Mutating a minibinder against an SMI1/KNR4 family protein

The target was an SMI1/KNR4 family protein, or possibly one domain of it.

Target sequence: MERLPGLNGNFDSYPETEFEGEVFKIIPFADWLPSDFETVLCSRGGGYIKMWYSPAKNMMIFDNGGEGMKPSDLVNWLRKK

Starting minibinder: SSLLRRIRRLFRRLRRQPRRTRRLAKAFLYRRLRRRHAEGRLSSASAIAVDEILSGLFAPGGEPEEEPPELSEETVEMLEELFELLVEFVEEIQ

Structure prediction before any mutation:
Amino acid sequence: MERLPGLNGNFDSYPETEFEGEVFKIIPFADWLPSDFETVLCSRGGGYIKMWYSPAKNMMIFDNGGEGMKPSDLVNWLRKK
Amino acid sequence: SSLLRRIRRLFRRLRRQPRRTRRLAKAFLYRRLRRRHAEGRLSSASAIAVDEILSGLFAPGGEPEEEPPELSEETVEMLEELFELLVEFVEEIQ
Repeated sequence: MERLPGLNGNFDSYPETEFEGEVFKIIPFADWLPSDFETVLCSRGGGYIKMWYSPAKNMMIFDNGGEGMKPSDLVNWLRKK
Repeated sequence: SSLLRRIRRLFRRLRRQPRRTRRLAKAFLYRRLRRRHAEGRLSSASAIAVDEILSGLFAPGGEPEEEPPELSEETVEMLEELFELLVEFVEEIQ
């Protein structure tokens, strides 16, 4: 995946974690947004939940059809290494 | 056009459904959108246009009062038709 414009962080420097047997980079929402329509695991400061990025709304939308959250109200997301 | 009239008819059918059904329908349509886009069969511009249309269809929803059942087969068929019509519509205007 190509790096998105406007991001502030070096992707390679982000810490890693394991979730359900896969390794992910922990990406702060302040630094980097997911790709358009990409579904990722997101954290609000607790556990992880699946959300996807809507460029039309500039929001992360719950995969289950619930209302979304602004990226500024979220902490980080997981990018598969 | 006949395409827009068909889309409007399906929108009316969907708006008459309970809030729980509309939430499931929203999730269904957006899963098709994300899938089509991830497969490279829908451009980002078209995906954004469909997203904008769906946003108008699904006003901020109330929450279901009970655990939702699965969507009926009839509803799934309608939603698949609606999605294809929306894709056709946005691609026609590009």

All structures and binding effects here are model predictions, and experiments might show something different.

The first variant combined Asp51→Lys and Ser55→Glu in the binder's third helix. Asp51 had touched target Phe37 and Ala56, hydrogen-bonded to Ser54 and formed a salt bridge with Lys57, to which binder Ser55 also hydrogen-bonded. The variant was probably a weaker binder than the starting design, which remained the reference, the best design so far. It could not be placed reliably on the target, perhaps because the new lysine repelled target Lys57.

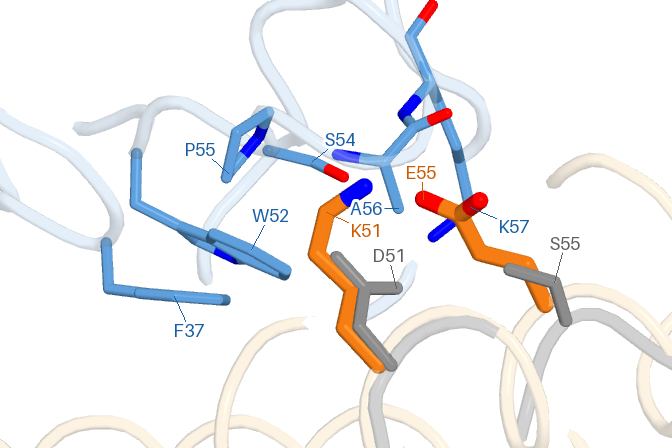
Asp51→Lys and Ser55→Glu laid onto the earlier pose near target Phe37, Ser54 and Lys57, with old side chains gray, new ones orange and target residues blue. Each close-up shows one of several predicted models, with close polar atoms joined by dashes; some don't hold up in repeat predictions, and the text doesn't count them.

Leu24→Arg and Tyr30→Ser altered the second helix. Leu24 had no lasting target contact, while Tyr30 lay against target Trp52 and hydrogen-bonded to Lys57. Predicted binding improved, and both mutations entered the reference. Arg24 stayed clear of the target, and Ser30 retained only Trp52. Binder Asp51 now reached Trp52 too, and binder Arg23 and Pro64 met target Gly66 and Phe62, respectively. Removing the bulky ring may have let the helices settle closer.

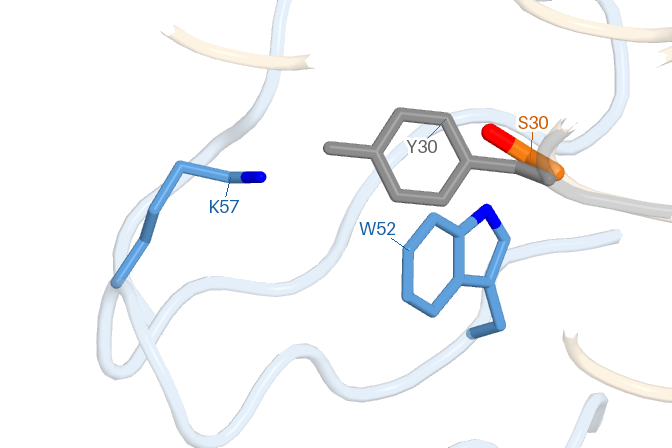
Tyr30→Ser beside target Trp52 and Lys57.

Arg34→Val, in the second helix, came with Glu65→Met in a loop. Arg34 had rested on target Phe37 and Trp52, hydrogen-bonded to Thr39 and paired with Asp63, while Glu65 paired with target Arg44. In silico, the mutations lowered affinity and were dropped. Val34 kept only the aromatic contacts, and Met65 merely grazed target Asn64. Lost charge pairing at either site may have contributed.

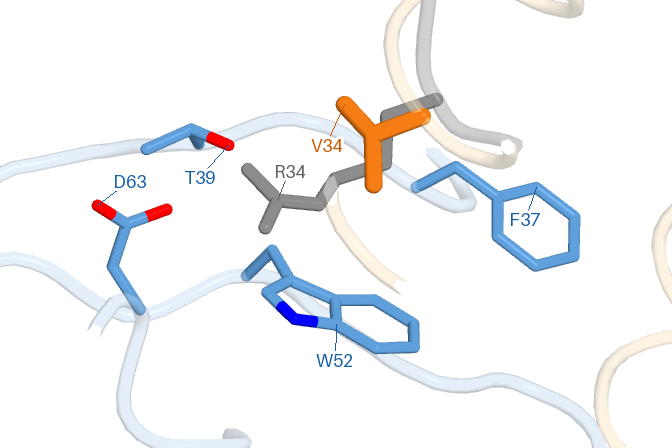
Arg34→Val with target Phe37, Thr39, Trp52 and Asp63.

Leu10→Ala changed a first-helix residue without steady target contact, and Ser44→Arg a third-helix residue that brushed target Phe37. This variant likely ranked above the reference as a binder, and replaced it. Ala10 made no contact, but Arg44 formed a salt bridge with target Asp36. That long, positive side chain plausibly outweighed the contacts lost by binder Leu33 and Pro64.

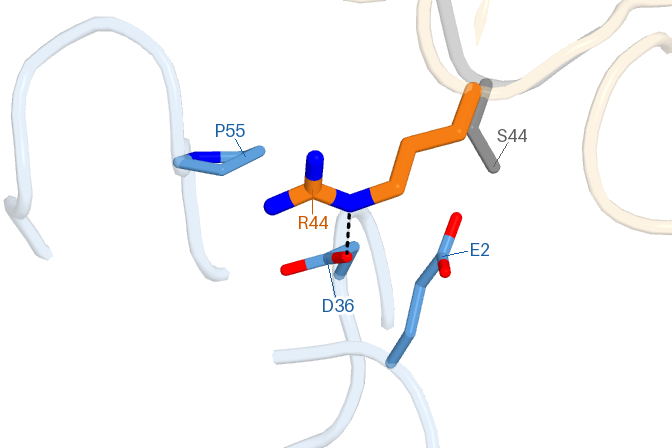
Ser44→Arg near target Glu2, Asp36 and Pro55.

Arg44→Lys and Ile48→Leu were both conservative third-helix mutations. Arg44 had paired with target Asp36, and Ile48 had nestled against Phe37, Pro55 and Ala56. The variant's computed affinity was far lower than that of the reference, so it was discarded. Lys44 preserved the salt bridge, but Leu48 lost Phe37, and binder Ser55 lost its bond to target Lys57. Leucine branches farther from the backbone than isoleucine and may have fitted poorly.

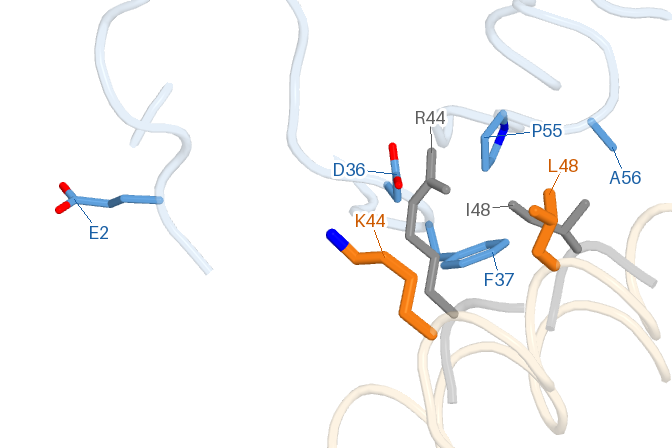
Ile48→Leu and Arg44→Lys by target Asp36, Phe37, Pro55 and Ala56.

Ala27→Lys replaced a small second-helix residue touching target Asn64, while Arg34→Lys changed the residue spanning target Phe37, Thr39, Trp52 and Asp63. The pair was notable for greatly impairing predicted binding, and was rejected. Lys34 kept the same partners and Lys27 added target Asp63, but binder Arg31 lost its hold on that aspartate. The lysines may have displaced it.

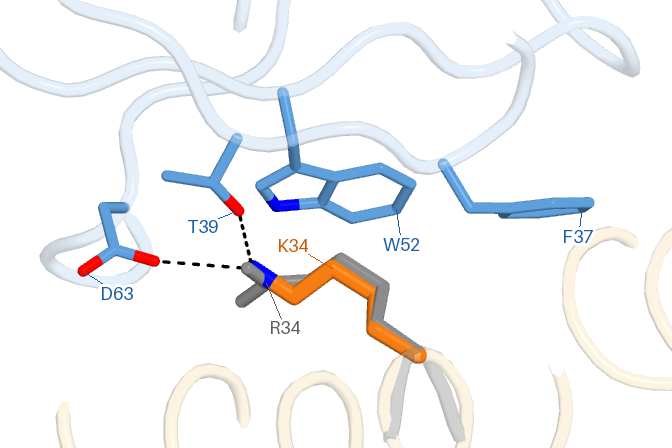
Arg34→Lys with target Phe37, Thr39, Trp52 and Asp63.

Arg19→Glu and Arg31→Asn removed positive charges from the second helix. Arg19 had no stable target contact, whereas Arg31 bonded to both the backbone and the carboxylate of target Asp63. This variant was probably the weaker binder, and the reference stood. Neither new residue engaged the target, and binder Ile48 slipped off target Phe37. Asparagine, short and neutral, presumably could not reach Asp63.

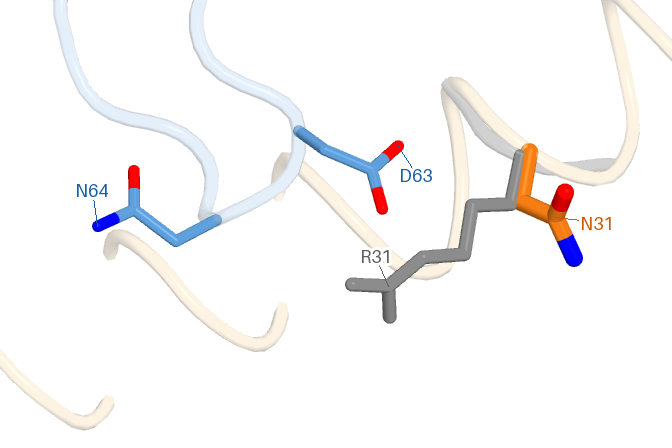
Arg31→Asn near target Asp63 and Asn64.

Ala27→Asp and Arg34→His changed the alanine beside target Asn64 and the arginine paired with target Asp63. Modelled binding deteriorated sharply, and neither mutation was kept. No dependable binding arrangement emerged. Adding an acid and removing a positive charge so near Asp63 may have caused repulsion.

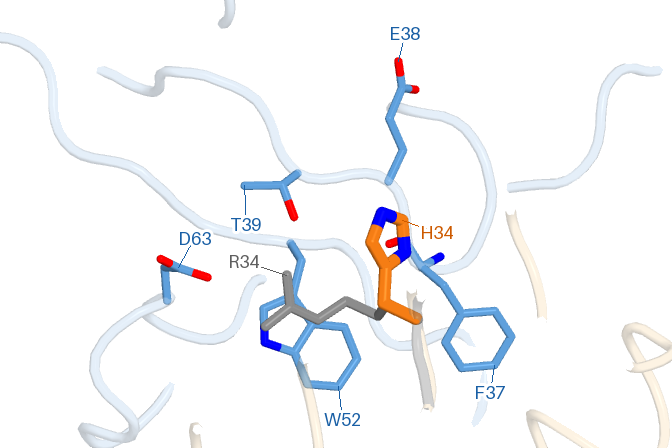
Arg34→His laid onto the earlier pose among target Phe37, Thr39, Trp52 and Asp63.

Ile7→Leu altered a first-helix residue with no regular target contact, and His37→Tyr a second-helix residue resting on target Phe37. In silico, the pair raised affinity, making this variant the reference. Leu7 remained out of contact, while Tyr37 covered target Asp36 as well as Phe37. The larger ring probably buried more surface, although its effect was not isolated.

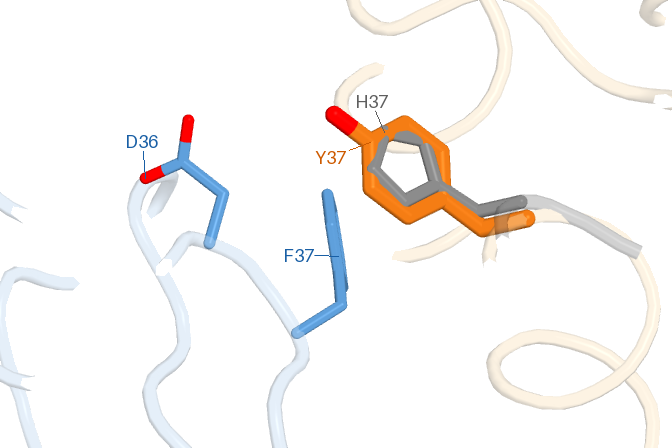
His37→Tyr beside target Asp36 and Phe37.

Arg34→Gln and Asp51→Trp changed residues that both touched target Phe37 and Trp52. Arg34 also bonded to target Thr39 and Asp63, and Asp51 to Ser54. The variant likely ranked far below the reference as a binder and was set aside. Gln34 kept Thr39 and Trp52, Trp51 kept only Trp52, and binder Ser55 let go of target Lys57. Tryptophan may have been too bulky for this partly polar site.

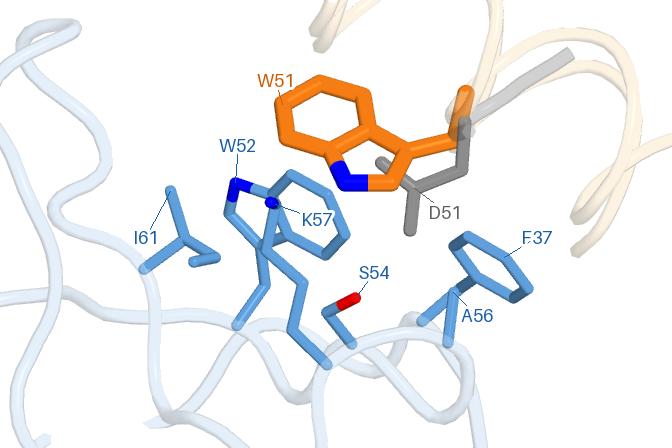
Asp51→Trp near target Phe37, Trp52, Ser54 and Lys57.

Arg44→Ser and Glu52→Asp shortened third-helix side chains that had, respectively, paired with target Asp36 and leaned on target Ala56. Predicted affinity was lower, so the reference was retained. Ser44 only skimmed Asp36, and Asp52 only skimmed target Ala56 and Lys57. Losing the salt bridge was a likely cause, consistent with the earlier gain alongside Ser44→Arg.

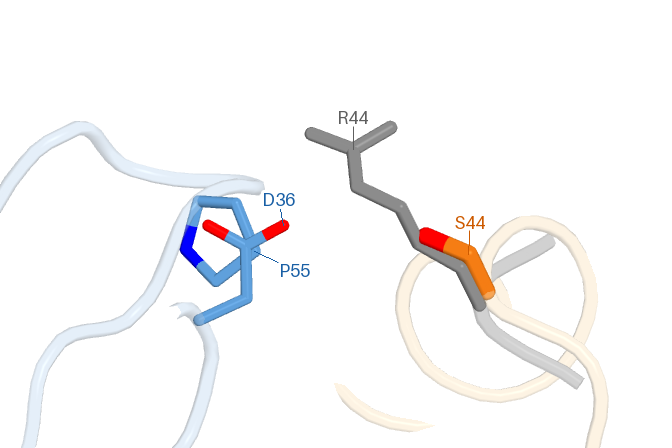
Arg44→Ser near target Asp36 and Pro55.

Glu65→Pro and Ile93→Val changed loop residues that had no persistent target contact in the reference. The pair was of interest for leaving computed binding about the same, and was not adopted. Neither new residue engaged the target, which probably explained the tolerance.

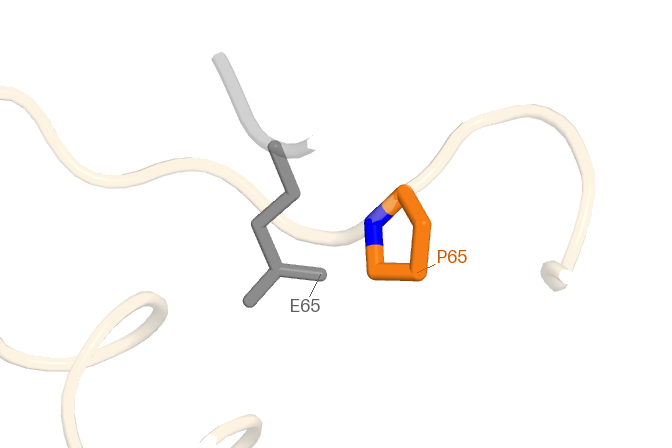
Glu65→Pro, with the old binder laid onto the new pose and no target residue close enough to draw.

Arg31→Asn and Glu52→Asp were then combined, changing residues that had gripped target Asp63 and touched target Ala56. The variant was probably a weaker binder than the reference and was dropped. Asn31 again made no steady contact, and Asp52 hardly reached Ala56. Both mutations had appeared in other variants with lower predicted affinity, so either shortened side chain could have been responsible.

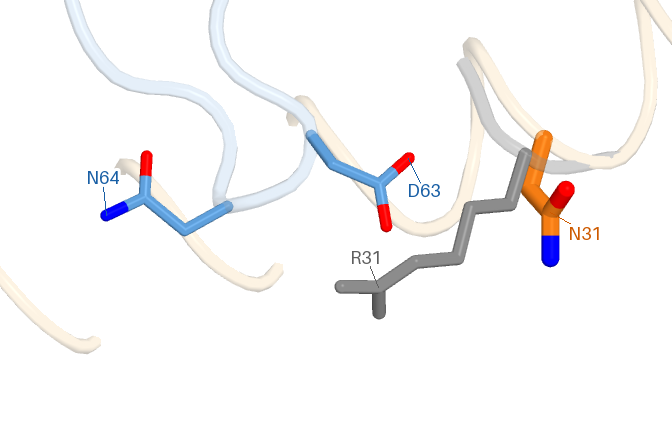
Arg31→Asn beside target Asp63 and Asn64.

Ile48→Val trimmed the residue lying on target Phe37, Pro55 and Ala56, and came with Ile93→Val, away from the interface. Predicted binding persisted roughly unchanged, and the reference stayed. Val48 kept only Phe37, the very contact Leu48 had lost. This suggested that Phe37 mattered most here, and that valine's isoleucine-like branching preserved the fit.

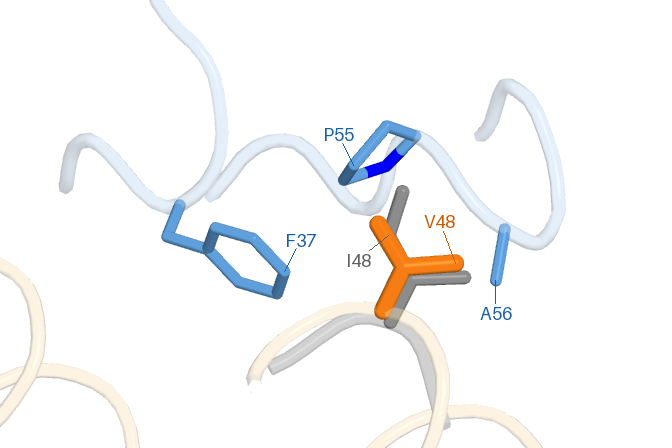
Ile48→Val with target Phe37, Pro55 and Ala56.

Lys26→His and Arg31→Tyr put rings into the second helix. Lys26 had lain along target Gly65 and hydrogen-bonded to its backbone, while Arg31 held target Asp63. In silico, affinity fell, and the mutations were discarded. Neither ring made a lasting contact, suggesting that this target loop suited flexible, positive side chains at these positions.

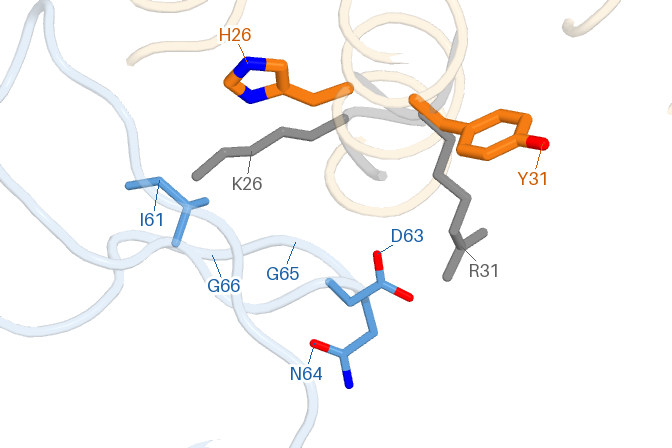
Lys26→His and Arg31→Tyr by target Asp63, Asn64, Gly65 and Gly66.

Ala27→Arg and Arg34→Leu changed the residue touching target Asn64 and the one spanning target Phe37, Thr39, Trp52 and Asp63. The variant likely ranked alongside the reference as a binder and did not replace it. Leu34 kept only the aromatic contacts, Arg27 touched Asp63 and Asn64, and binder Arg31 lost its bond to the Asp63 backbone but not its salt bridge. Arg27 may have compensated for the missing charge, or leucine may have filled the site better than valine.

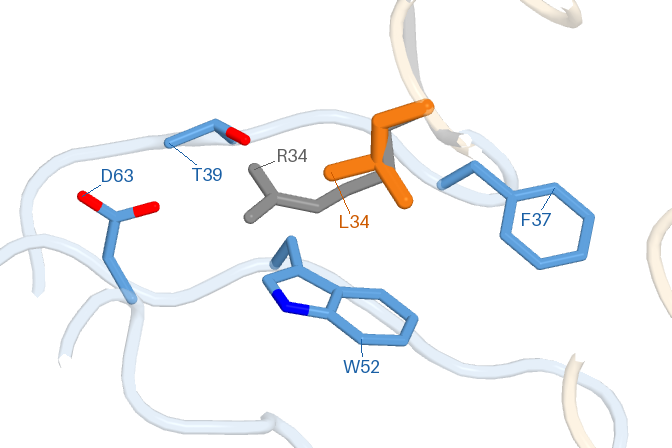
Arg34→Leu with target Phe37, Thr39, Trp52 and Asp63.

The best design overall carried Ile7→Leu, Leu10→Ala, Leu24→Arg, Tyr30→Ser, His37→Tyr and Ser44→Arg. It was predicted to bind far better than the start, with a confidently modelled interface.

Final minibinder: SSLLRRLRRAFRRLRRQPRRTRRRAKAFLSRRLRRRYAEGRLSRASAIAVDEILSGLFAPGGEPEEEPPELSEETVEMLEELFELLVEFVEEIQ

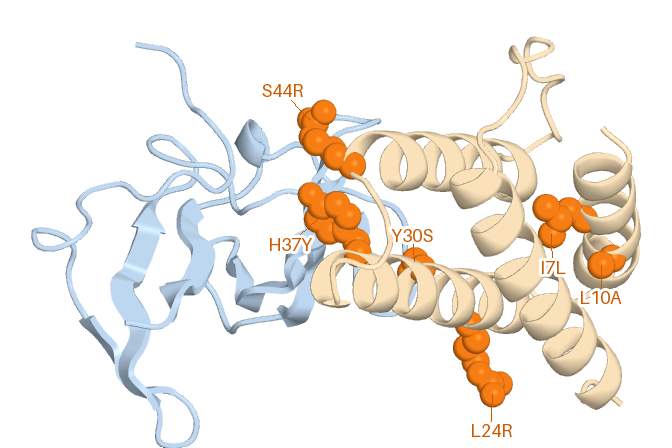
The whole final complex, with the target pale blue, the binder pale orange and side chains that differ from the start as orange spheres.

The predictions favored covering target Phe37 and Trp52 from the binder's second and third helices, with a small residue at position 30, tyrosine at 37 and isoleucine or valine at 48. Around that patch they favored long, positive side chains: binder Arg31 and Arg34 at target Asp63, binder Arg44 at target Asp36, and binder Lys26 at the target Gly65 backbone. Leucine was tolerated at 34 when accompanied by arginine at 27. Binder Asp51 and Ser55 supplied hydrogen bonds to target Ser54 and Lys57, while binder Glu52 reached target Ala56.

The predictions disfavored variants with lysine or tryptophan at binder position 51, leucine at 48, aspartate at 27 or 52, or a neutral residue at 31. Even swapping arginine for lysine could not be assumed safe. Because mutations always came in pairs, these preferences remained inferences about individual positions.